# An antibody Fv against an RCK N-terminal domain

The Fv covered a surface of the RCK N-terminal domain-containing protein from Chloroflexota where a charged helix led through a short, largely nonpolar loop into a strand. All structures and binding outcomes described here came from computation, and none was measured.

Target sequence: MYIIISGMNNITINLAKKFISDGNEITFIGLDKNKAEEIEKDIGFVTVLGNSYNKSTLIEAGIERANFFVASNMEDEINFLSIKLAKHLNNEIISICLVNKISNKKNFSGEDFDFALEYDEIISDTLNSFIANKFDQLIYTNTDNHTEIRVISVGNDSNLIGKTLNDIDLSKESEVIAIISSSGSISHNLSNTLNPLDKIIIQSTIIYKNNE

Starting Fv: VH: EVQLQESGPSLVKPSQTLSLTCSVTGDSVTSEFWSWIRKFPGNKLEYMGYINTEGIAYYHPSLKSRISITRDTSKNQYYLQLNSVTTEDTATYYCASFQLRVWGAGTTVTVSS VL: DIVLTQSPATLSVTPGDSVSLSCRASQSVSQNLHWYQQKSHESPRLLIKYADTRVSGIPSRFSGSGSGTDFTLSINSVETEDFGMYFCQQTLLGQATFGGGTKLEIK

In silico complex, binder last:
């Protein structure tokens, strides 16, 4: 696959190295010549020096044959304009956009923005999950079928120790998938007693969670 | 300090294979990308290709059918092989770092009968 | 293939003159263009990277400009050590090609 990345930053550089090792093609677009030199030293001749909201720059990068376009600049207006132009030049391209300011989120909706990521909100939500919900973590949500997967951790002094899953009050729309012990062993036997540091994997169906 | 030195024959007959060695000192051959460049008698330069840190080589399209760039990590060397040479391959051959910051002294190879 | 055409082929000047060397690309290379100097019996030396960025240790009398298809290397007040060959090179998207060179010689 061929991926064009607007923006030269450590996140996208690390992503590019992984894709290149899998046999994919990557091109970076940006204005920072020092960053371009660093990228080329590590990865090879994969930079185009220019503005990704200029037609000539996107054509030089090969936008017409690209599969993905990633707009990762710190300036939301540059990301917006770059994706609009990229889609105009290749309407089959899959667009991925970082949204830096939450107040701009509504501007990154509609058919031209296949994926819009609010990365500072994602980081904040992840940190909040670790701090506020240390023992009850949401790890997966499937919006197509309204399901989520949670992990409940049994602490060393939890009142869950010695109980079975039959002793735990679960919502009607939840089921336990597995228990992972501290040794990493996976059990599907829900009659076992809970031990310290066990992790309980729960799947839930979210039918009317939208009023939370 | 990184130093590069080319070695190999100064005379090769047409249709034979030209084989050159670049000895790398002051850096590991696996830690950077390394390239081969040649300069023709008319002072024209050609970027022939390079080898990356994974040992994968990339070549100028005009040479792709007859060029090979390889390395030997135990000797800290990388190599140029150019098959089926003609008199048009007479040039000074340089090894260099990928971004051409460091160059060898060059070795002149004449292709003649 | 991207072809770089350098002009003039030879430029004869007196030390102290200011000169401009041209490099024209057959299609746009953005600013992925570099300038090298090669003196007699020496290996080439990188002068200017990415069209206009002087490499550390290169005298300030050297400067580069341009973007797209037209590029210029300028030498302000040529010194006797500056005589030799000058090459442009493009590195857009893995096609690293050189121009034909300009010989800077004493008049």
């Amino acid at each position: 696959m061929y991926i064009i990345i607007s923006g030269m930053n450590n996140i996208t550089i690390n992503l590019a190295k992984k894709f290149i090792s899998d046999g994919n093609e990557i091109t970076f677009i940006g204005l920072d010549k020092n960053k371009a030199e660093e990228i080329e030293k590590d990865i090879g001749f994969v930079t185009v020096l220019g503005n990704s909201y200029n037609k000539s720059t996107l054509i030089e990068a090969g936008i017409e044959r690209a599969n993905f376009f990633v707009a990762s600049n710190m300036e939301d207006e540059i990301n917006f304009l770059s994706i609009k132009l990229a889609k105009h030049l290749n309407n089959e391209i899959i667009s991925i956009c970082l949204v830096n300011k939450i107040s701009n989120k509504k501007n990154f909706s509609g058919e031209d923005f296949d994926f819009a990521l609010e990365y500072d909100e994602i980081i904040s939500d992840t940190l909040n999950s670790f701090i506020a919900n240390k023992f009850d973590q949401l790890i997966y949500t499937n919006t197509d079928n309204h399901t989520e997967i949670r992990v409940i951790s049994v602490g060393n002094d939890s009142n869950l120790i010695g109980k079975t899953l039959n002793d735990i009050d679960l919502s009607k729309e939840s089921e336990v998938i597995a228990i992972i012990s501290s040794s990493g062993s996976i059990s599907h036997n829900l009659s076992n007693t809970l031990n310290p540091l066990d992790k309980i994997i729960i799947q839930s169906t979210i039918i009317y969670k939208n009023n939370e | 300090e990184v130093q590069l030195q080319e070695s190999g024959p100064s005379l090769v007959k047409p249709s034979q294979t030209l084989s050159l060695t670049c000895s790398v000192t002051g850096d590991s051959v696996t830690s950077e990308f390394w390239s081969w460049i040649r300069k023709f008698p008319g002072n024209k330069l050609e970027y022939m290709g390079y080898i990356n840190t994974e040992g994968i080589a990339y070549y100028h399209p005009s040479l792709k059918s007859r060029i090979s760039i390889t390395r030997d990590t135990s000797k800290n060397q990388y190599y140029l092989q150019l098959n089926s040479v003609t008199t048009e391959d007479t040039a000074t051959y340089y090894c260099a770092s990928f971004q051409l910051r460091v160059w060898g002294a060059g070795t002149t190879v004449t292709v003649s009968s | 293939d991207i072809v770089l055409t350098q002009s003039p082929a030879t430029l004869s000047v007196t030390p102290g003159d200011s000169v401009s060397l041209s490099c024209r690309a057959s299609q746009s290379v953005s600013q992925n263009l570099h300038w090298y100097q090669q003196k007699s019996h020496e290996s080439p030396r990188l002068l200017i990277k990415y069209a206009d960025t002087r490499v550390s240790g290169i005298p300030s009398r050297f400067s580069g400009s341009g973007s797209g298809t037209d590029f210029t290397l300028s030498i302000n007040s040529v010194e006797t050590e500056d005589f030799g060959m000058y090459f442009c090179q493009q590195t857009l998207l893995g096609q690293a090609t050189f121009g034909g060179g300009t010989k800077l010689e004493i008049k």

Residues are numbered sequentially along each chain. Antibody residues are marked heavy or light, and unmarked residues belong to the target. The helix presented K33, E37, E40 and K41, the loop G44 and F45, and the strand T47 to L49. The starting Fv served as the first running best.

## The CDR3 loops around K41 and F45

The first design, combining heavy Y58V and heavy Q99R, was predicted to bind far more weakly. In CDR-H3, heavy Q99 had hydrogen-bonded to the E37 backbone and rested against K41, whereas heavy Y58 in CDR-H2 had no stable contact. The mutant could not be placed reliably on the target. An arginine near K41 may have been repelled, but the two effects could not be separated, and neither mutation was kept.

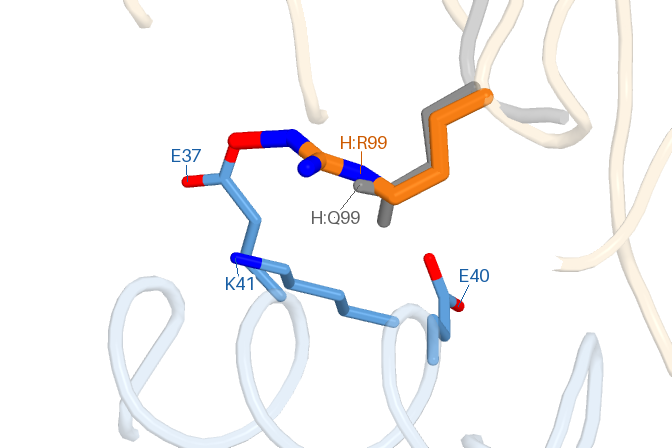
Heavy Q99R beside E37, E40 and K41, with the old side chain gray, the new one orange and target residues blue. Each close-up shows one of several predicted models, with close polar atoms joined by dashes; only those that persist from model to model count as bonds in the text.

Light Q95L left predicted affinity about the same. The CDR-L3 glutamine had made no consistent contact, and leucine only grazed F45, probably burying too little surface to matter. The starting Fv remained the running best.

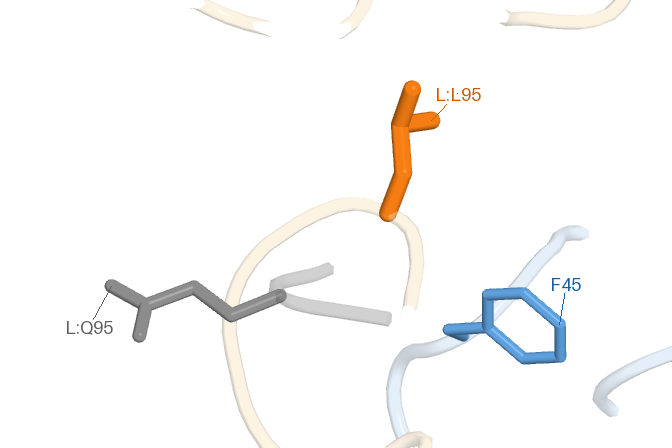
Light Q95L beside F45.

With light T91G, the modelled interaction became much weaker. This CDR-L3 threonine had packed against F45, and the glycine design had no dependable binding mode. Removing the side chain may have left a gap, or loosened the loop, in a way that its neighbours in this design could not offset. The design was set aside.

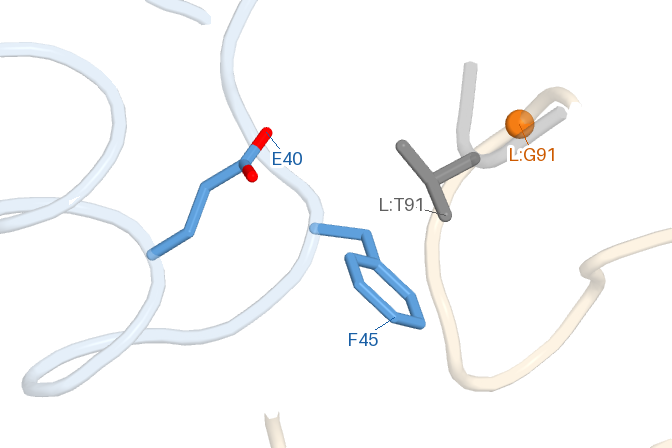
Light T91G laid onto the earlier design's pose, with E40 and F45.

Pairing heavy Q99G with light T91G also gave far lower predicted affinity than the running best. The glycines removed side chains that had contacted E37, K41 and F45, and no trustworthy complex emerged. Since light T91G alone had been similarly damaging, the cost of heavy Q99G was unclear. The pair was not adopted.

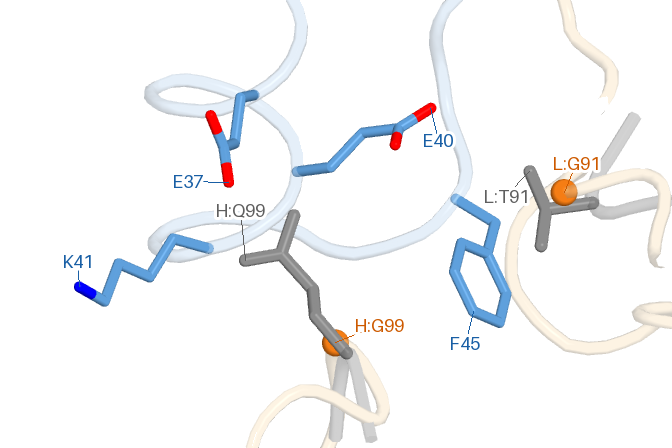
Heavy Q99G and light T91G laid onto the earlier design's pose, with E37, E40, K41 and F45.

## The heavy chain at the end of the helix

Heavy F33A was predicted to bind more tightly, and this design became the running best. The CDR-H1 phenylalanine had lain against I43 and G44, while the alanine instead formed a backbone-to-backbone hydrogen bond with K41. Heavy E32 gained packing and a salt bridge with K41, and heavy Y50 settled against G44. The bulky ring had plausibly held the heavy chain away from the end of the helix, where exposed backbone carbonyls typically offer hydrogen-bond partners.

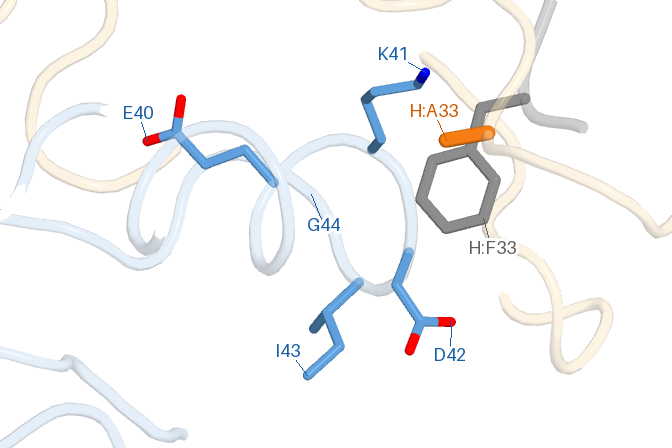
Heavy F33A with E40, K41, D42, I43 and G44.

On that background, predicted binding was weaker with heavy F98Y. The CDR-H3 phenylalanine had packed against E40, G44 and F45. Tyrosine hydrogen-bonded to the E37 backbone and lay against E40 and K41, giving up the loop contacts. This suggested that a polar hydroxyl was a poor match for the site, and the mutation was dropped.

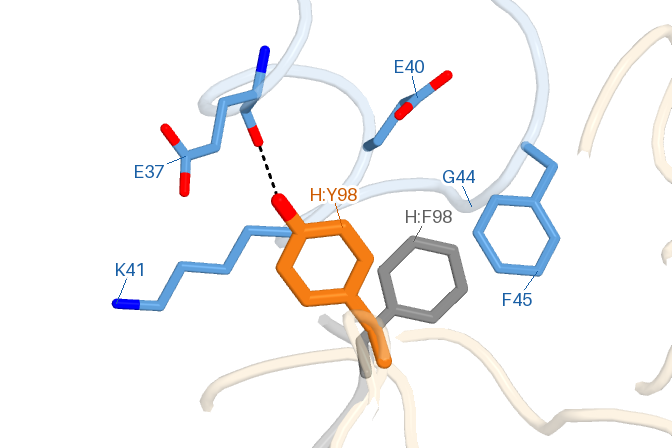
Heavy F98Y with E37, E40, K41, G44 and F45.

Heavy E54D made no appreciable difference to predicted binding. Both acidic residues at this CDR-H2 position merely brushed K17. Elsewhere, heavy E32 lost its salt bridge and heavy R101 came near the likewise positive K41, apparently at little net cost. The running best was unchanged.

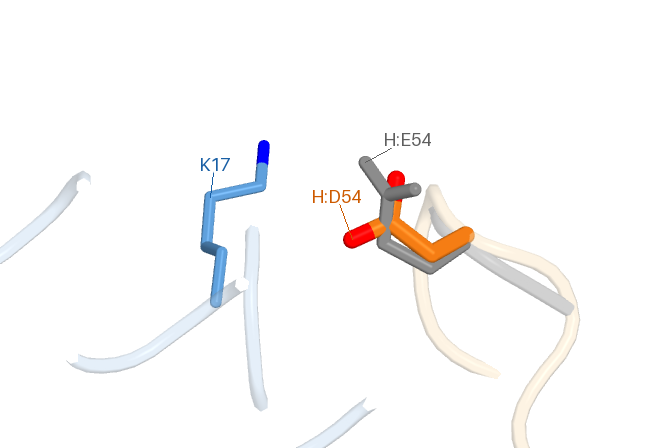
Heavy E54D beside K17.

## The CDR2 loops along the helix

Light Y50S was expected to reduce affinity sharply. The CDR-L2 tyrosine had spread across K33, A36, E37, E40 and L49, with hydrogen bonds to K33, E40 and the E37 backbone. No reliable placement was found for the mutant, which was discarded. Serine retained a hydroxyl but presumably lacked the reach and broad packing surface of the ring.

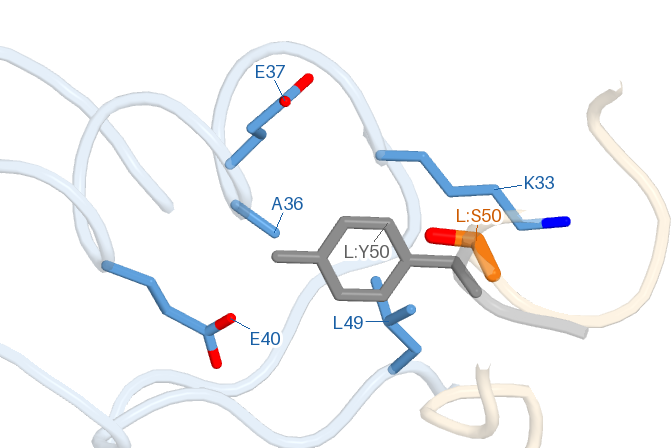
Light Y50S laid onto the earlier design's pose, with K33, A36, E37, E40 and L49.

For heavy N52L, predicted affinity was far lower. The CDR-H2 asparagine had packed against I43 and hydrogen-bonded to its backbone. Leucine, although similar in size, has no side-chain group able to make that bond. This was a plausible cause, but the mutant's position on the target was uncertain. Asparagine was retained.

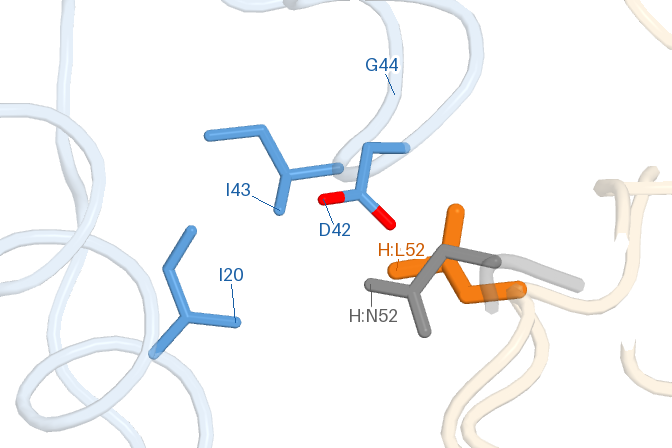
Heavy N52L with I20, D42, I43 and G44.

## The strand and the F45 loop

The modelled interaction was essentially unchanged by light S30A, which was not carried forward. In the running best, this CDR-L1 serine had hydrogen-bonded to the L49 backbone, whereas alanine only skimmed V48, L49 and E60. The bond seemed dispensable, perhaps because water could replace it.

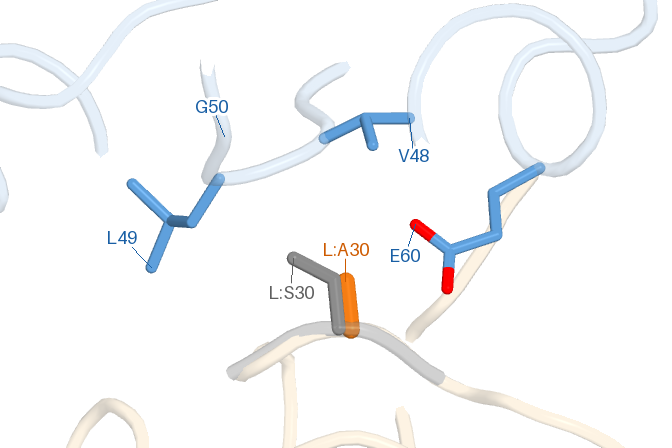
Light S30A with V48, L49, G50 and E60.

A design carrying heavy Y58W and heavy F98Y was predicted to bind much more weakly. Heavy Y58 had lightly touched I20 and I43, and tryptophan made no lasting contact. This time heavy Y98 kept the packing against E40, G44 and F45, added K41, and hydrogen-bonded to E40 and the F45 backbone. However, heavy E32 lost its salt bridge with K41, and heavy T53 its backbone hydrogen bond with D42. The larger residues may have displaced the neighbouring loops, although the separate role of heavy Y58W was not established. Neither was kept.

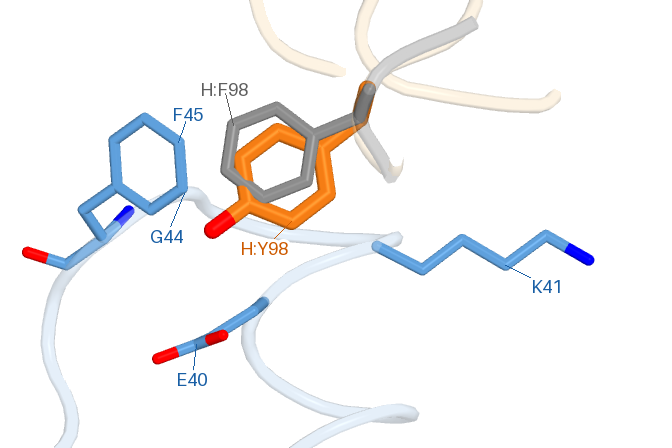
Heavy F98Y with E40, K41, G44 and F45.

Heavy F98L together with light T91G gave higher predicted affinity, and both joined heavy F33A in the running best. Leucine preserved the packing against E40, G44 and F45, while light G91 made only glancing contact with E40, F45 and T47. The backbone of light L93 gained a hydrogen bond to that of F45, and the backbone of light S30 gained one to E60. Heavy E32 lost its salt bridge with K41, and heavy T53 a hydrogen bond to D42.

The two smaller residues may have let the F45 loop sit more snugly between the chains. Light T91G had been harmful in the starting Fv, so its effect appeared to depend on context, but heavy F98L, heavy F33A or both could have made the difference.

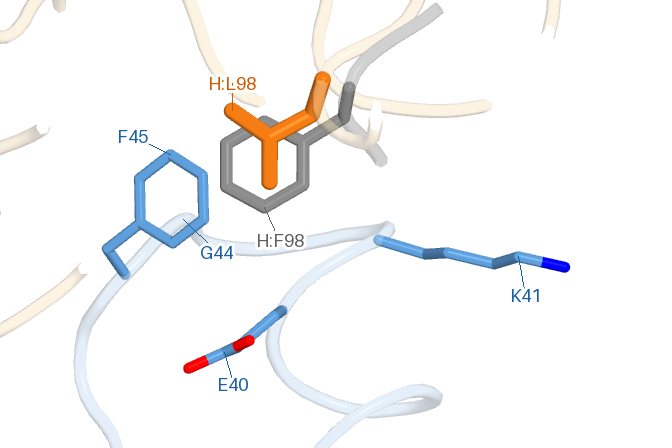
Heavy F98L with E40, K41, G44 and F45.

## The light chain near E60 and T27

Predicted binding was far weaker after light S28D. The CDR-L1 serine had rested against E60 and hydrogen-bonded to it. Aspartate would have set one negative charge beside another, a likely source of repulsion, although the mutant complex was too uncertain to show this. Serine stayed.

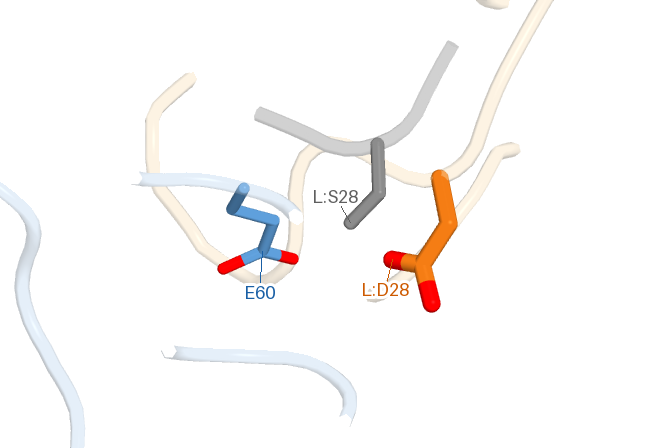
Light S28D laid onto the earlier design's pose, with E60.

Light G94R was expected to enhance affinity and was carried forward. The CDR-L3 glycine had offered only a backbone hydrogen bond with F45. Arginine preserved it and added a salt bridge with E25, along with hydrogen bonds to T27 and the I26 backbone. These gains apparently outweighed its proximity to the positive R65 and the loss of the bond between the light S30 backbone and E60.

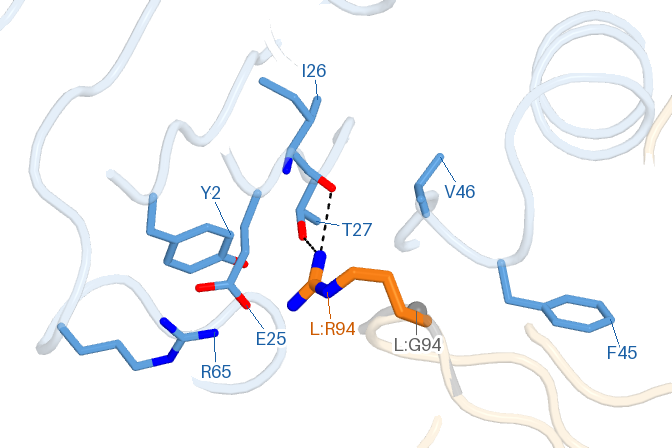
Light G94R with Y2, E25, I26, T27, F45, V46 and R65.

## The whole interface

The best design overall carried heavy F33A, heavy F98L, light T91G and light G94R. Its interface was modelled with confidence, and its predicted affinity was far higher than that of the starting Fv.

Final Fv: VH: EVQLQESGPSLVKPSQTLSLTCSVTGDSVTSEAWSWIRKFPGNKLEYMGYINTEGIAYYHPSLKSRISITRDTSKNQYYLQLNSVTTEDTATYYCASLQLRVWGAGTTVTVSS VL: DIVLTQSPATLSVTPGDSVSLSCRASQSVSQNLHWYQQKSHESPRLLIKYADTRVSGIPSRFSGSGSGTDFTLSINSVETEDFGMYFCQQGLLRQATFGGGTKLEIK

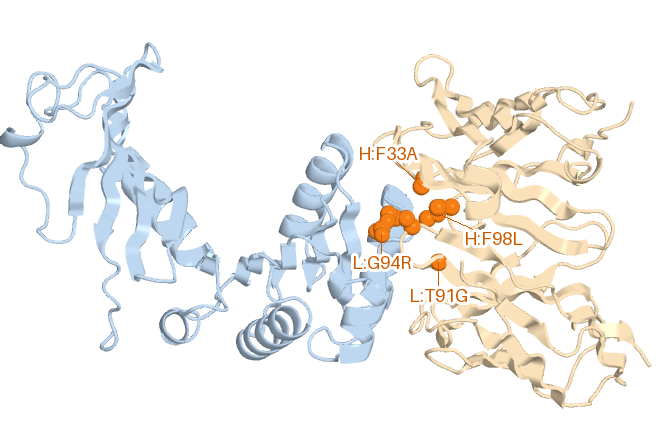
The final complex, with the target pale blue, the Fv pale orange and side chains that differ from the start as orange spheres.

The predictions favored close backbone contact from K41 to F45, with a small residue at heavy 33 and nonpolar packing at heavy 98, best as leucine paired with glycine at light 91. Around this core, they favored a broad aromatic side chain at light 50, neutral hydrogen-bonding side chains at heavy 52 and light 28, and an arginine at light 94 reaching E25. Glutamine remained at heavy 99, although it was never changed alone. The substitutions at heavy 54, light 30 and light 95 mattered little.

The predictions argued against a bulky ring at heavy 33, tyrosine at heavy 98, leucine at heavy 52, an acid facing E60, and loss of the light Y50 ring. They also disfavored glycine at light 91 while heavy 33 and heavy 98 were both still phenylalanine.